# Reading a minibinder interface with 2'-5' RNA ligase

The target is a 2'-5' RNA ligase from Prevotellaceae.

Target sequence: MANLLAISIPVKRDPSWSDWAKRTRASIKAAGVPVSRWQLLFYHMTILFIDEDACVADLTPGFAQVLKSCPAIPFIVNKLDAFTTTNGAEHIICLLSTQVPQQIHNLASDSRTMADGLNAKYDHRPFIPHITFGHVPADKISLQELRTILEALPQPSFHCLLNEAEHRYRRGNGTIKKWRLR

Starting binder: MITATYKGNGIEATIREDYIKVKYKGKEFVFPVRDLTYYLNNYSLDEAVEILRDFILELYGEKIEPEAAKIMLLANMALSKIMKEEFEKSLQ

Predicted starting complex, target first:
């Protein structure tokens, strides 16, 4: 079953995030964007996605080793954007940082090196850190139209400390292991 | 594909893969299972009920009773446990 290492975005009980997110969802809806589903609470950045790998028991210790010396990471969420999924079925409304810390890139690179050592199959495309905000059927609006709408909206400015990572199955309540970054 | 369904208390809820679909009073709500599980792992039940009610009002324009939102959260938890158990069996 597909599984991933994710870093959680610490939005729990953050009124500034909640207010921004609520207004932004309303603005996207008012602009006529046909969102099929929203990310509501579990905002996260996927560090490594492992497709259909039966060796989950070996992956968890490998992720623990990658995370062993990783401190809590200062981070800013400051851009609203979109991209189209590889199969072309959906546009993902996403949140980005224009100032991605090198530690995030190091975690992704180290995770890929660990996965290569275990002969695990993963997405080899360039790592682009992003946070899913919503999903839009691609046959309902062009990517360019969607990006134009999103660019016109107030952009986020959320400063946070990334301090939690999770190895999990992609689907359901699939938490395998959590780590606190310090 | 694994699914699980709850019917009761005026609510019909179905988990399929990574979302839960909830029918209540002729309306249909769709939530990611991960988000509803996140509520109960990170908030008290009373807090999670109010957060879910706020999302349903925002996203669907419906003001649901607190007890209905509570049942939706508890159904998601129970169905998610069933789905996890069925998944673990399929790996054996």
């Amino acid at each position: 079953m597909a599984n991933l290492l994710a870093i959680s975005i610490p939005v729990k009980r953050d009124p500034s995030w909640s207010d921004w997110a609520k207004r932004t969802r309303a603005s996207i809806k008012a602009a006529g964007v046909p969102v099929s589903r929203w990310q509501l609470l579990f905002y996260h950045m996927t560090i490594l996605f492992i497709d259909e790998d039966a060796c989950v028991a070996d992956l968890t210790p490998g992720f623990a080793q990658v995370l062993k010396s990783c401190p809590a990471i200062p981070f800013i969420v400051n851009k609203l954007d979109a991209f189209t999924t590889t199969n072309g079925a959906e546009h993902i409304i996403c949140l980005l940082s224009t100032q991605v810390p090198q530690q995030i890139h190091n975690l992704a690179s180290d995770s890929r090196t660990m996965a290569d050592g275990l002969n695990a199959k993963y997405d080899h495309r360039p790592f682009i850190p992003h946070i899913t905000f919503g999903h839009v059927p691609a046959d309902k609006i062009s990517l360019q139209e969607l990006r134009t709408i999103l660019e016109a909206l107030p952009q986020p400015s959320f400063h946070c400390l990334l301090n939690e990572a999770e190895h999990r199955y992609r689907r359901g309540n699939g938490t395998i292991k959590k780590w606190r970054l310090r | 594909m694994i699914t699980a369904t709850y019917k009761g208390n005026g609510i019909e809820a179905t988990i399929r893969e990574d979302y839960i679909k909830v029918k209540y009073k002729g309306k249909e709500f769709v939530f990611p299972v991960r988000d509803l599980t996140y509520y109960l792992n990170n908030y008290s039940l009373d807090e999670a009920v109010e957060i879910l009610r706020d999302f349903i009002l925002e996203l669907y324009g419906e003001k649901i009773e607190p007890e209905a939102a509570k049942i939706m959260l508890l159904a998601n938890m129970a169905l998610s446990k069933i789905m996890k158990e069925e998944f673990e069996k399929s790996l054996q």

All structures and binding effects here are computational predictions, not measurements.

## Step 1: Position 55

The first edit changes binder phenylalanine 55 to glutamate. In the starting design, our current lead, this ring on helix 2 rests against target Leu40 and Leu41.

The edit is predicted to render the binder far less potent at binding the target. No reliable bound arrangement emerges, probably because a charged carboxylate is costly to bury against leucines. Phe55 stays.

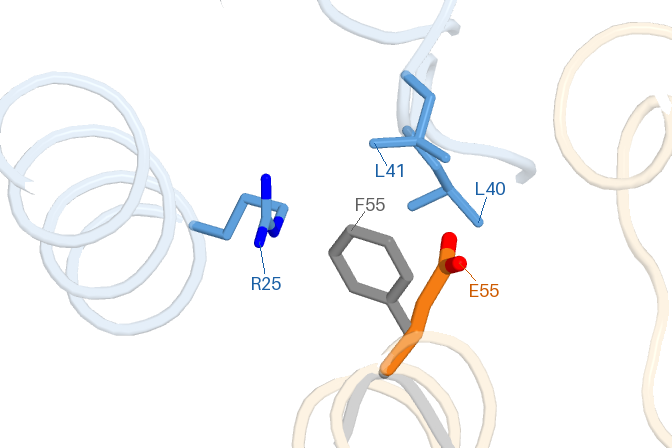
Phenylalanine 55 to glutamate, overlaid on the earlier design's pose, with the old side chain gray, the new one orange and target Arg25, Leu40 and Leu41 blue. Throughout, dashed lines are the polar contacts of just the one model drawn; the text counts only contacts that most of the models share.

## Step 2: Positions 39 and 58

Two binder edits come together: tyrosine 39 to phenylalanine and glutamate 58 to leucine. Tyr39, on helix 1, touches target Leu41. Glu58, on helix 2, lies against target Lys22 and forms a salt bridge with Arg25.

This pair raises a flag: a large predicted affinity loss. The variant cannot be placed confidently on the target, and neither edit is kept. Nonpolar leucine may suit its charged neighbors poorly, but the two edits' effects cannot be separated.

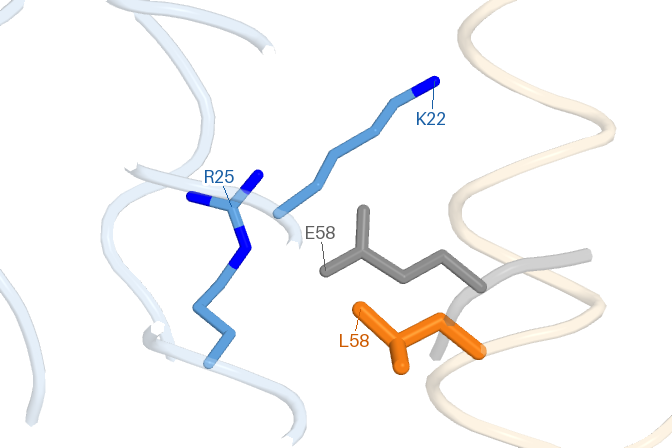
Glutamate 58 to leucine, with target Lys22 and Arg25.

## Step 3: Position 32

On binder strand 4, the edit is proline 32 to methionine. The proline only grazes target Trp38.

For this binder, the edit is predicted to help binding. Met32 reaches target Arg37, Trp38, Gln39 and His135, suggesting that a long, flexible side chain fills space proline cannot. Binder Phe31 also gains contact with target Leu40, and binder Arg34 is no longer close to the similarly charged target Arg168. This variant becomes the current lead.

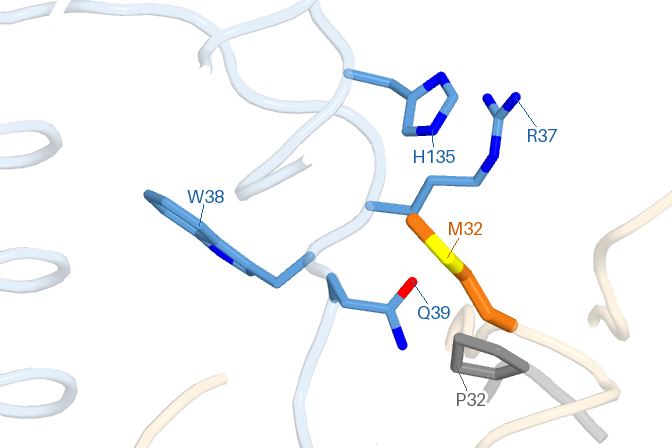
Proline 32 to methionine, with target Arg37, Trp38, Gln39 and His135.

## Step 4: Position 35

Next is aspartate 35 to phenylalanine, on binder helix 1. Asp35 nestles against target Gln39, Leu40 and Leu41, hydrogen-bonding to Gln39 and to the backbone of Leu40, Leu41 and Phe42.

The variant is expected to bind far less tightly than the current lead, and its position on the target is uncertain. Phenylalanine cannot replace those hydrogen bonds, and its ring probably crowds the target loop. Asp35 is retained.

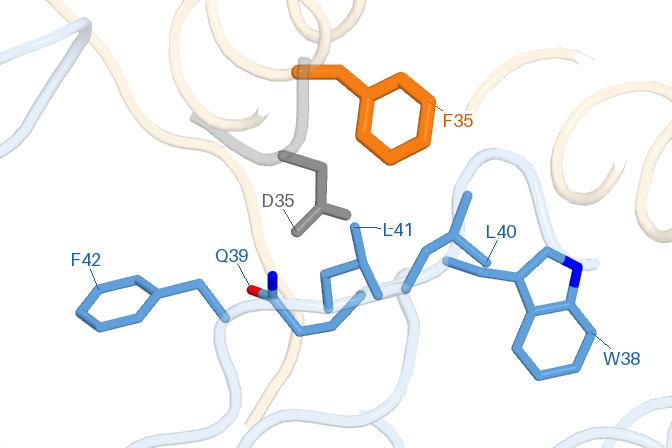
Aspartate 35 to phenylalanine, overlaid on the earlier design's pose, with target Trp38, Gln39, Leu40, Leu41 and Phe42.

## Step 5: Position 31

This step changes phenylalanine 31 to tryptophan on binder strand 4, where the ring leans on target Leu40.

Following the edit, the modelled complex shows impaired binding. Trp31 barely reaches that leucine, so the larger ring may be unable to settle at the same angle. Extra hydrophobic surface is useful only where it fits. Phe31 stays.

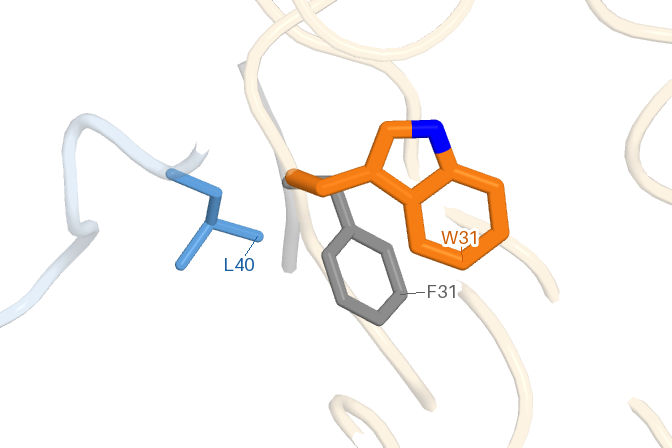
Phenylalanine 31 to tryptophan, with target Leu40.

## Step 6: Position 18

The edit is aspartate 18 to alanine, in a binder loop. Asp18 forms a salt bridge with target Arg37.

Binding-wise, the variant is predicted to be impaired. Ala18 makes no lasting contact, and other packing disappears: binder Phe31 with target Leu40, binder Met32 with target Gln39, and binder Asp35 with target Leu41. The salt bridge may therefore help seat the wider interface. The edit is dropped.

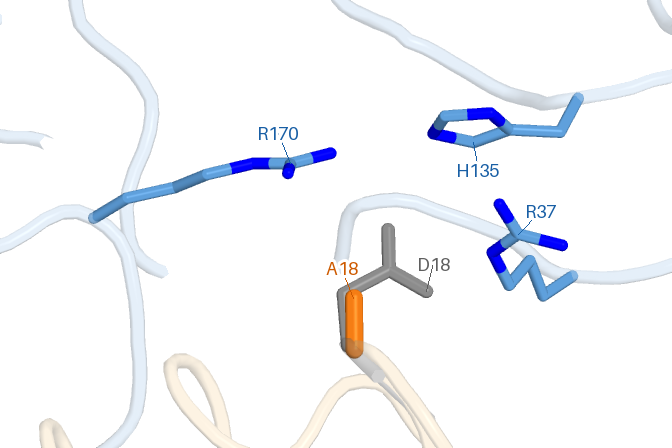
Aspartate 18 to alanine, with target Arg37, His135 and Arg170.

## Step 7: Positions 32 and 55

The binder edits are methionine 32 to glutamine and phenylalanine 55 to valine. Met32 touches target Arg37, Trp38, Gln39 and His135, while Phe55 covers target Leu40 and Leu41.

Together they render the binder less potent in predicted binding. Gln32 only brushes target Gln39, and Val55 reaches only target Leu40. Binder Asp18 trades its bridge to target Arg37 for contact with Arg171, binder Phe31 leaves target Leu40, and binder Arg34 again approaches target Arg168. Thinner packing is a plausible cause, though either edit could be responsible. Neither is kept.

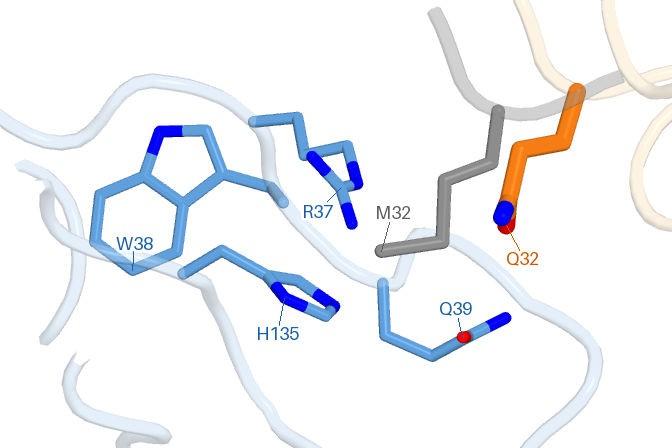
Methionine 32 to glutamine, with target Arg37, Trp38, Gln39 and His135.

## Step 8: Position 34

On binder helix 1, arginine 34 to aspartate reverses a charge. In the current lead, Arg34 rests on target Phe42.

The flag on this edit is a large predicted affinity gain. Asp34 keeps that contact and adds a hydrogen bond to target Gln39, although binder Met32 loses touch with target His135. The new bond probably contributes, and a negative side chain should suit the neighborhood of target Arg168 and Arg170 better than a positive one. Asp34 joins Met32 in the current lead.

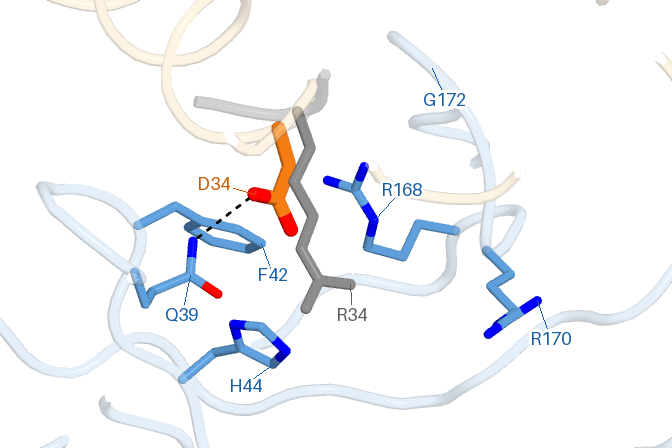
Arginine 34 to aspartate, with target Gln39, Phe42, His44, Arg168, Arg170 and Gly172.

## Step 9: Position 77

The edit is methionine 77 to tyrosine, on binder helix 3. Met77 has no consistent contact with the target.

For this binder, the edit is computed to be binding-neutral. Tyr77 just skims target Asn173, and binder Lys84 gains contact with target Tyr169. These additions may be too peripheral to matter. Met77 stays.

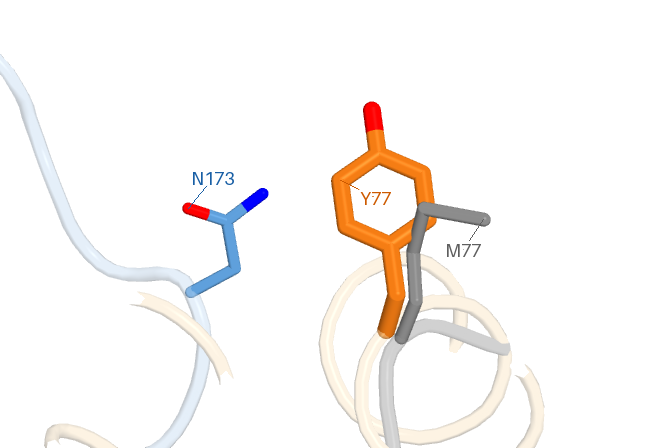
Methionine 77 to tyrosine, with target Asn173.

## Step 10: Position 38

Back on binder helix 1, the edit is tyrosine 38 to tryptophan. The tyrosine lies against target Leu41 and Phe42.

The variant is expected to bind about as well as the current lead. The new ring keeps both contacts and also reaches target Lys12. Either aromatic side chain seems to cover this hydrophobic patch adequately, and the binder keeps Tyr38.

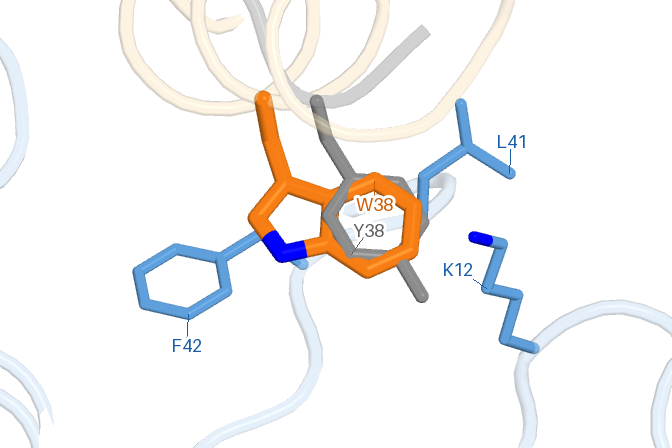
Binder tyrosine 38 to tryptophan, with target Lys12, Leu41 and Phe42.

## Step 11: Positions 2 and 39

This step pairs isoleucine 2 to lysine with tyrosine 39 to leucine. Binder Ile2, in a loop, grazes target Arg171, and binder Tyr39 sits against target Leu41.

Following these edits, the modelled complex shows improved binding. Lys2 and Leu39 touch the same residues as their predecessors, so the contacts do not explain the gain. Leucine might fit more snugly, but neither edit can take the credit alone. Both enter the current lead.

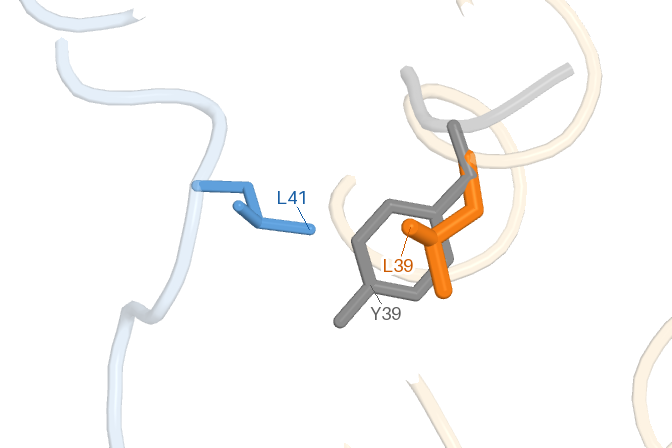
Tyrosine 39 to leucine, with target Leu41.

## Step 12: Positions 17 and 84

The binder edits are glutamate 17 to methionine and lysine 84 to alanine. Glu17, in a loop, holds target Arg171 through a salt bridge and a backbone hydrogen bond. Lys84, on helix 3, lies against target Tyr169.

Binding-wise, the variant is predicted to be essentially unchanged. Met17 only brushes target Arg170 and Arg171, and Ala84 has no stable contact. The lost interactions may contribute little, or the edits may offset each other. Neither is carried forward.

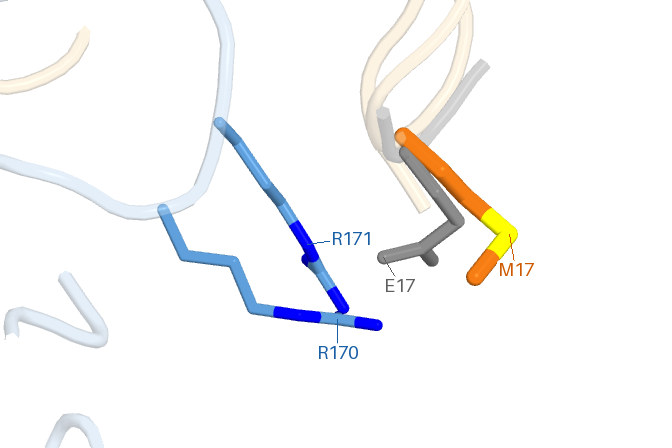
Glutamate 17 to methionine, with target Arg170 and Arg171.

## Step 13: Positions 33 and 84

Here valine 33 to isoleucine accompanies lysine 84 to glutamate. Binder Val33, on helix 1, scarcely meets target Gly172, while binder Lys84 touches target Tyr169.

The pair is predicted to render the binder neither more nor less potent at binding. Ile33 reaches target Arg171, and Glu84 shifts to target Met1. Binder Thr37 gains a hydrogen bond to the backbone of target Gly172, and binder Asn41 gains one to target Asn173. Such bonds may merely replace bonds to water. The current lead stands.

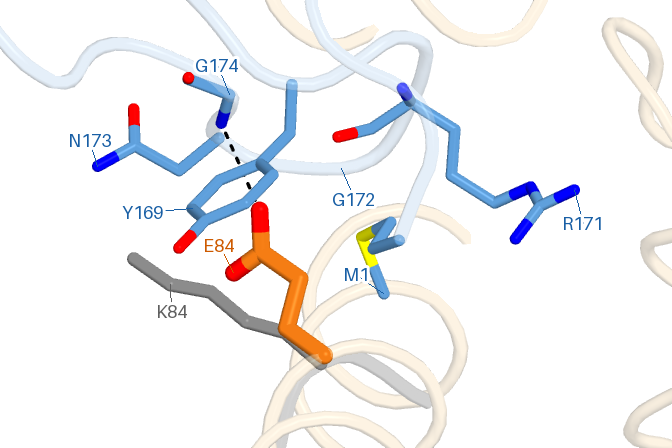
Lysine 84 to glutamate, with target Met1, Tyr169 and Arg171 through Gly174.

## Step 14: Position 84

Now the only binder edit is lysine 84 to tyrosine, replacing the side chain that rests on target Tyr169.

The flag here is a possible no-op for predicted affinity. Tyr84 touches both target Met1 and Tyr169. Alongside the alanine and glutamate variants, this suggests a tolerant position at the interface's edge. Lys84 stays.

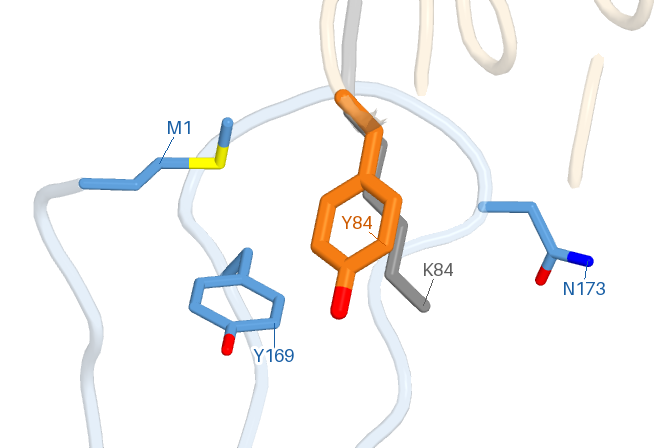
Lysine 84 to tyrosine, with target Met1, Tyr169 and Asn173.

## Step 15: Positions 30 and 58

The binder edits are valine 30 to tryptophan and glutamate 58 to glutamine. Val30, on strand 4, touches target Arg37. Glu58 contacts target Lys22 and pairs with Arg25.

For this binder, the combination is predicted to be binding-neutral. Trp30 spans target Ser36 and Arg37, while Gln58 stays against target Lys22 but loses the salt bridge. Unless tryptophan compensates, that bridge looks dispensable, so its loss alone is unlikely to explain step 2. Neither edit is kept.

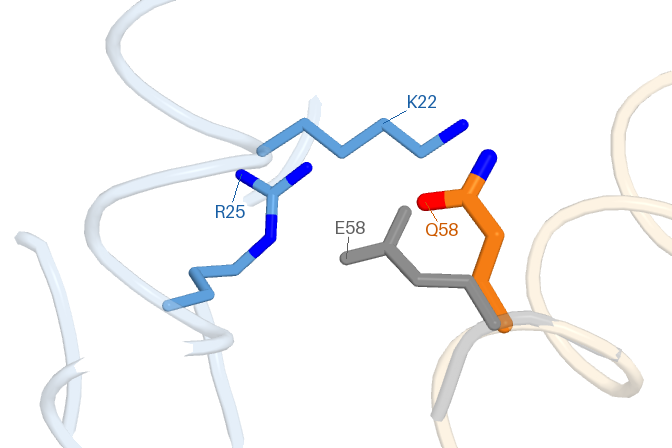
Glutamate 58 to glutamine, with target Lys22 and Arg25.

## Step 16: Position 37

The edit is threonine 37 to histidine, on binder helix 1. Thr37 touches target Asn173.

The variant is expected to bind about as tightly as the current lead. His37 contacts target Gly172 and Asn173 and hydrogen-bonds to the latter's backbone, while binder Val30 loses contact with target Arg37. The gains and loss may cancel. Thr37 stays.

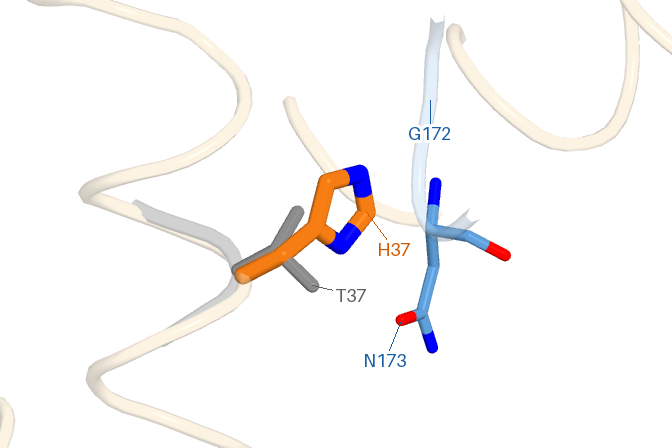
Threonine 37 to histidine, with target Gly172 and Asn173.

## The resulting design

The best design overall is the step 11 variant, predicted to bind far better than the start, with a confidently modelled interface. It carries isoleucine 2 to lysine, proline 32 to methionine, arginine 34 to aspartate and tyrosine 39 to leucine.

Final binder: MKTATYKGNGIEATIREDYIKVKYKGKEFVFMVDDLTYLLNNYSLDEAVEILRDFILELYGEKIEPEAAKIMLLANMALSKIMKEEFEKSLQ

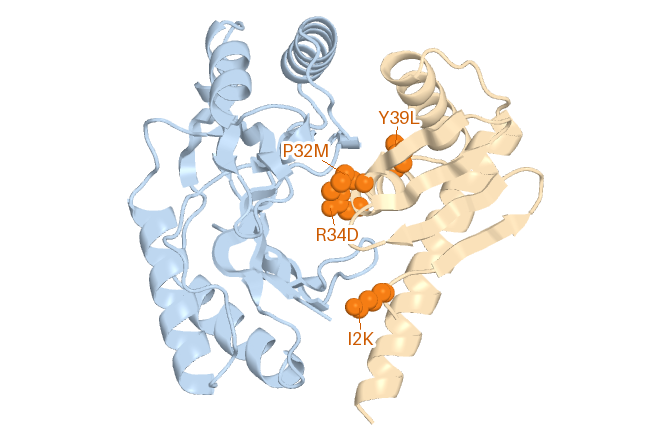
The whole final complex, with the target pale blue, the binder pale orange and side chains that differ from the start as orange spheres.

## What this target wants

The predictions favor a binder that grips the target's Arg37 to Phe42 stretch with both polar and hydrophobic side chains. Small acidic residues suit binder positions 34 and 35: both aspartates hydrogen-bond to target Gln39, and Asp35 also engages the loop's backbone. An acid is favored at binder position 18 too, opposite target Arg37.

Around these, the predictions favor well-fitted hydrophobic groups. Binder Phe31 and Phe55 cover target Leu40, and binder Phe55, Leu39 and an aromatic residue at 38 cover target Leu41, although Leu39 is tested only alongside Lys2. At binder position 32, flexible methionine outperforms proline.

The predictions argue against a charge at binder position 55, a bulky nonpolar ring at 35, tryptophan at 31, arginine at 34 and removal of the acid at 18. Keeping position 58 polar is the cautious choice. Extra contacts from binder positions 33, 37, 77 and 84, mostly with the target's Tyr169 to Asn173 segment, bring no clear predicted gain, so the chemistry and fit at the center appear to matter more than a wider rim.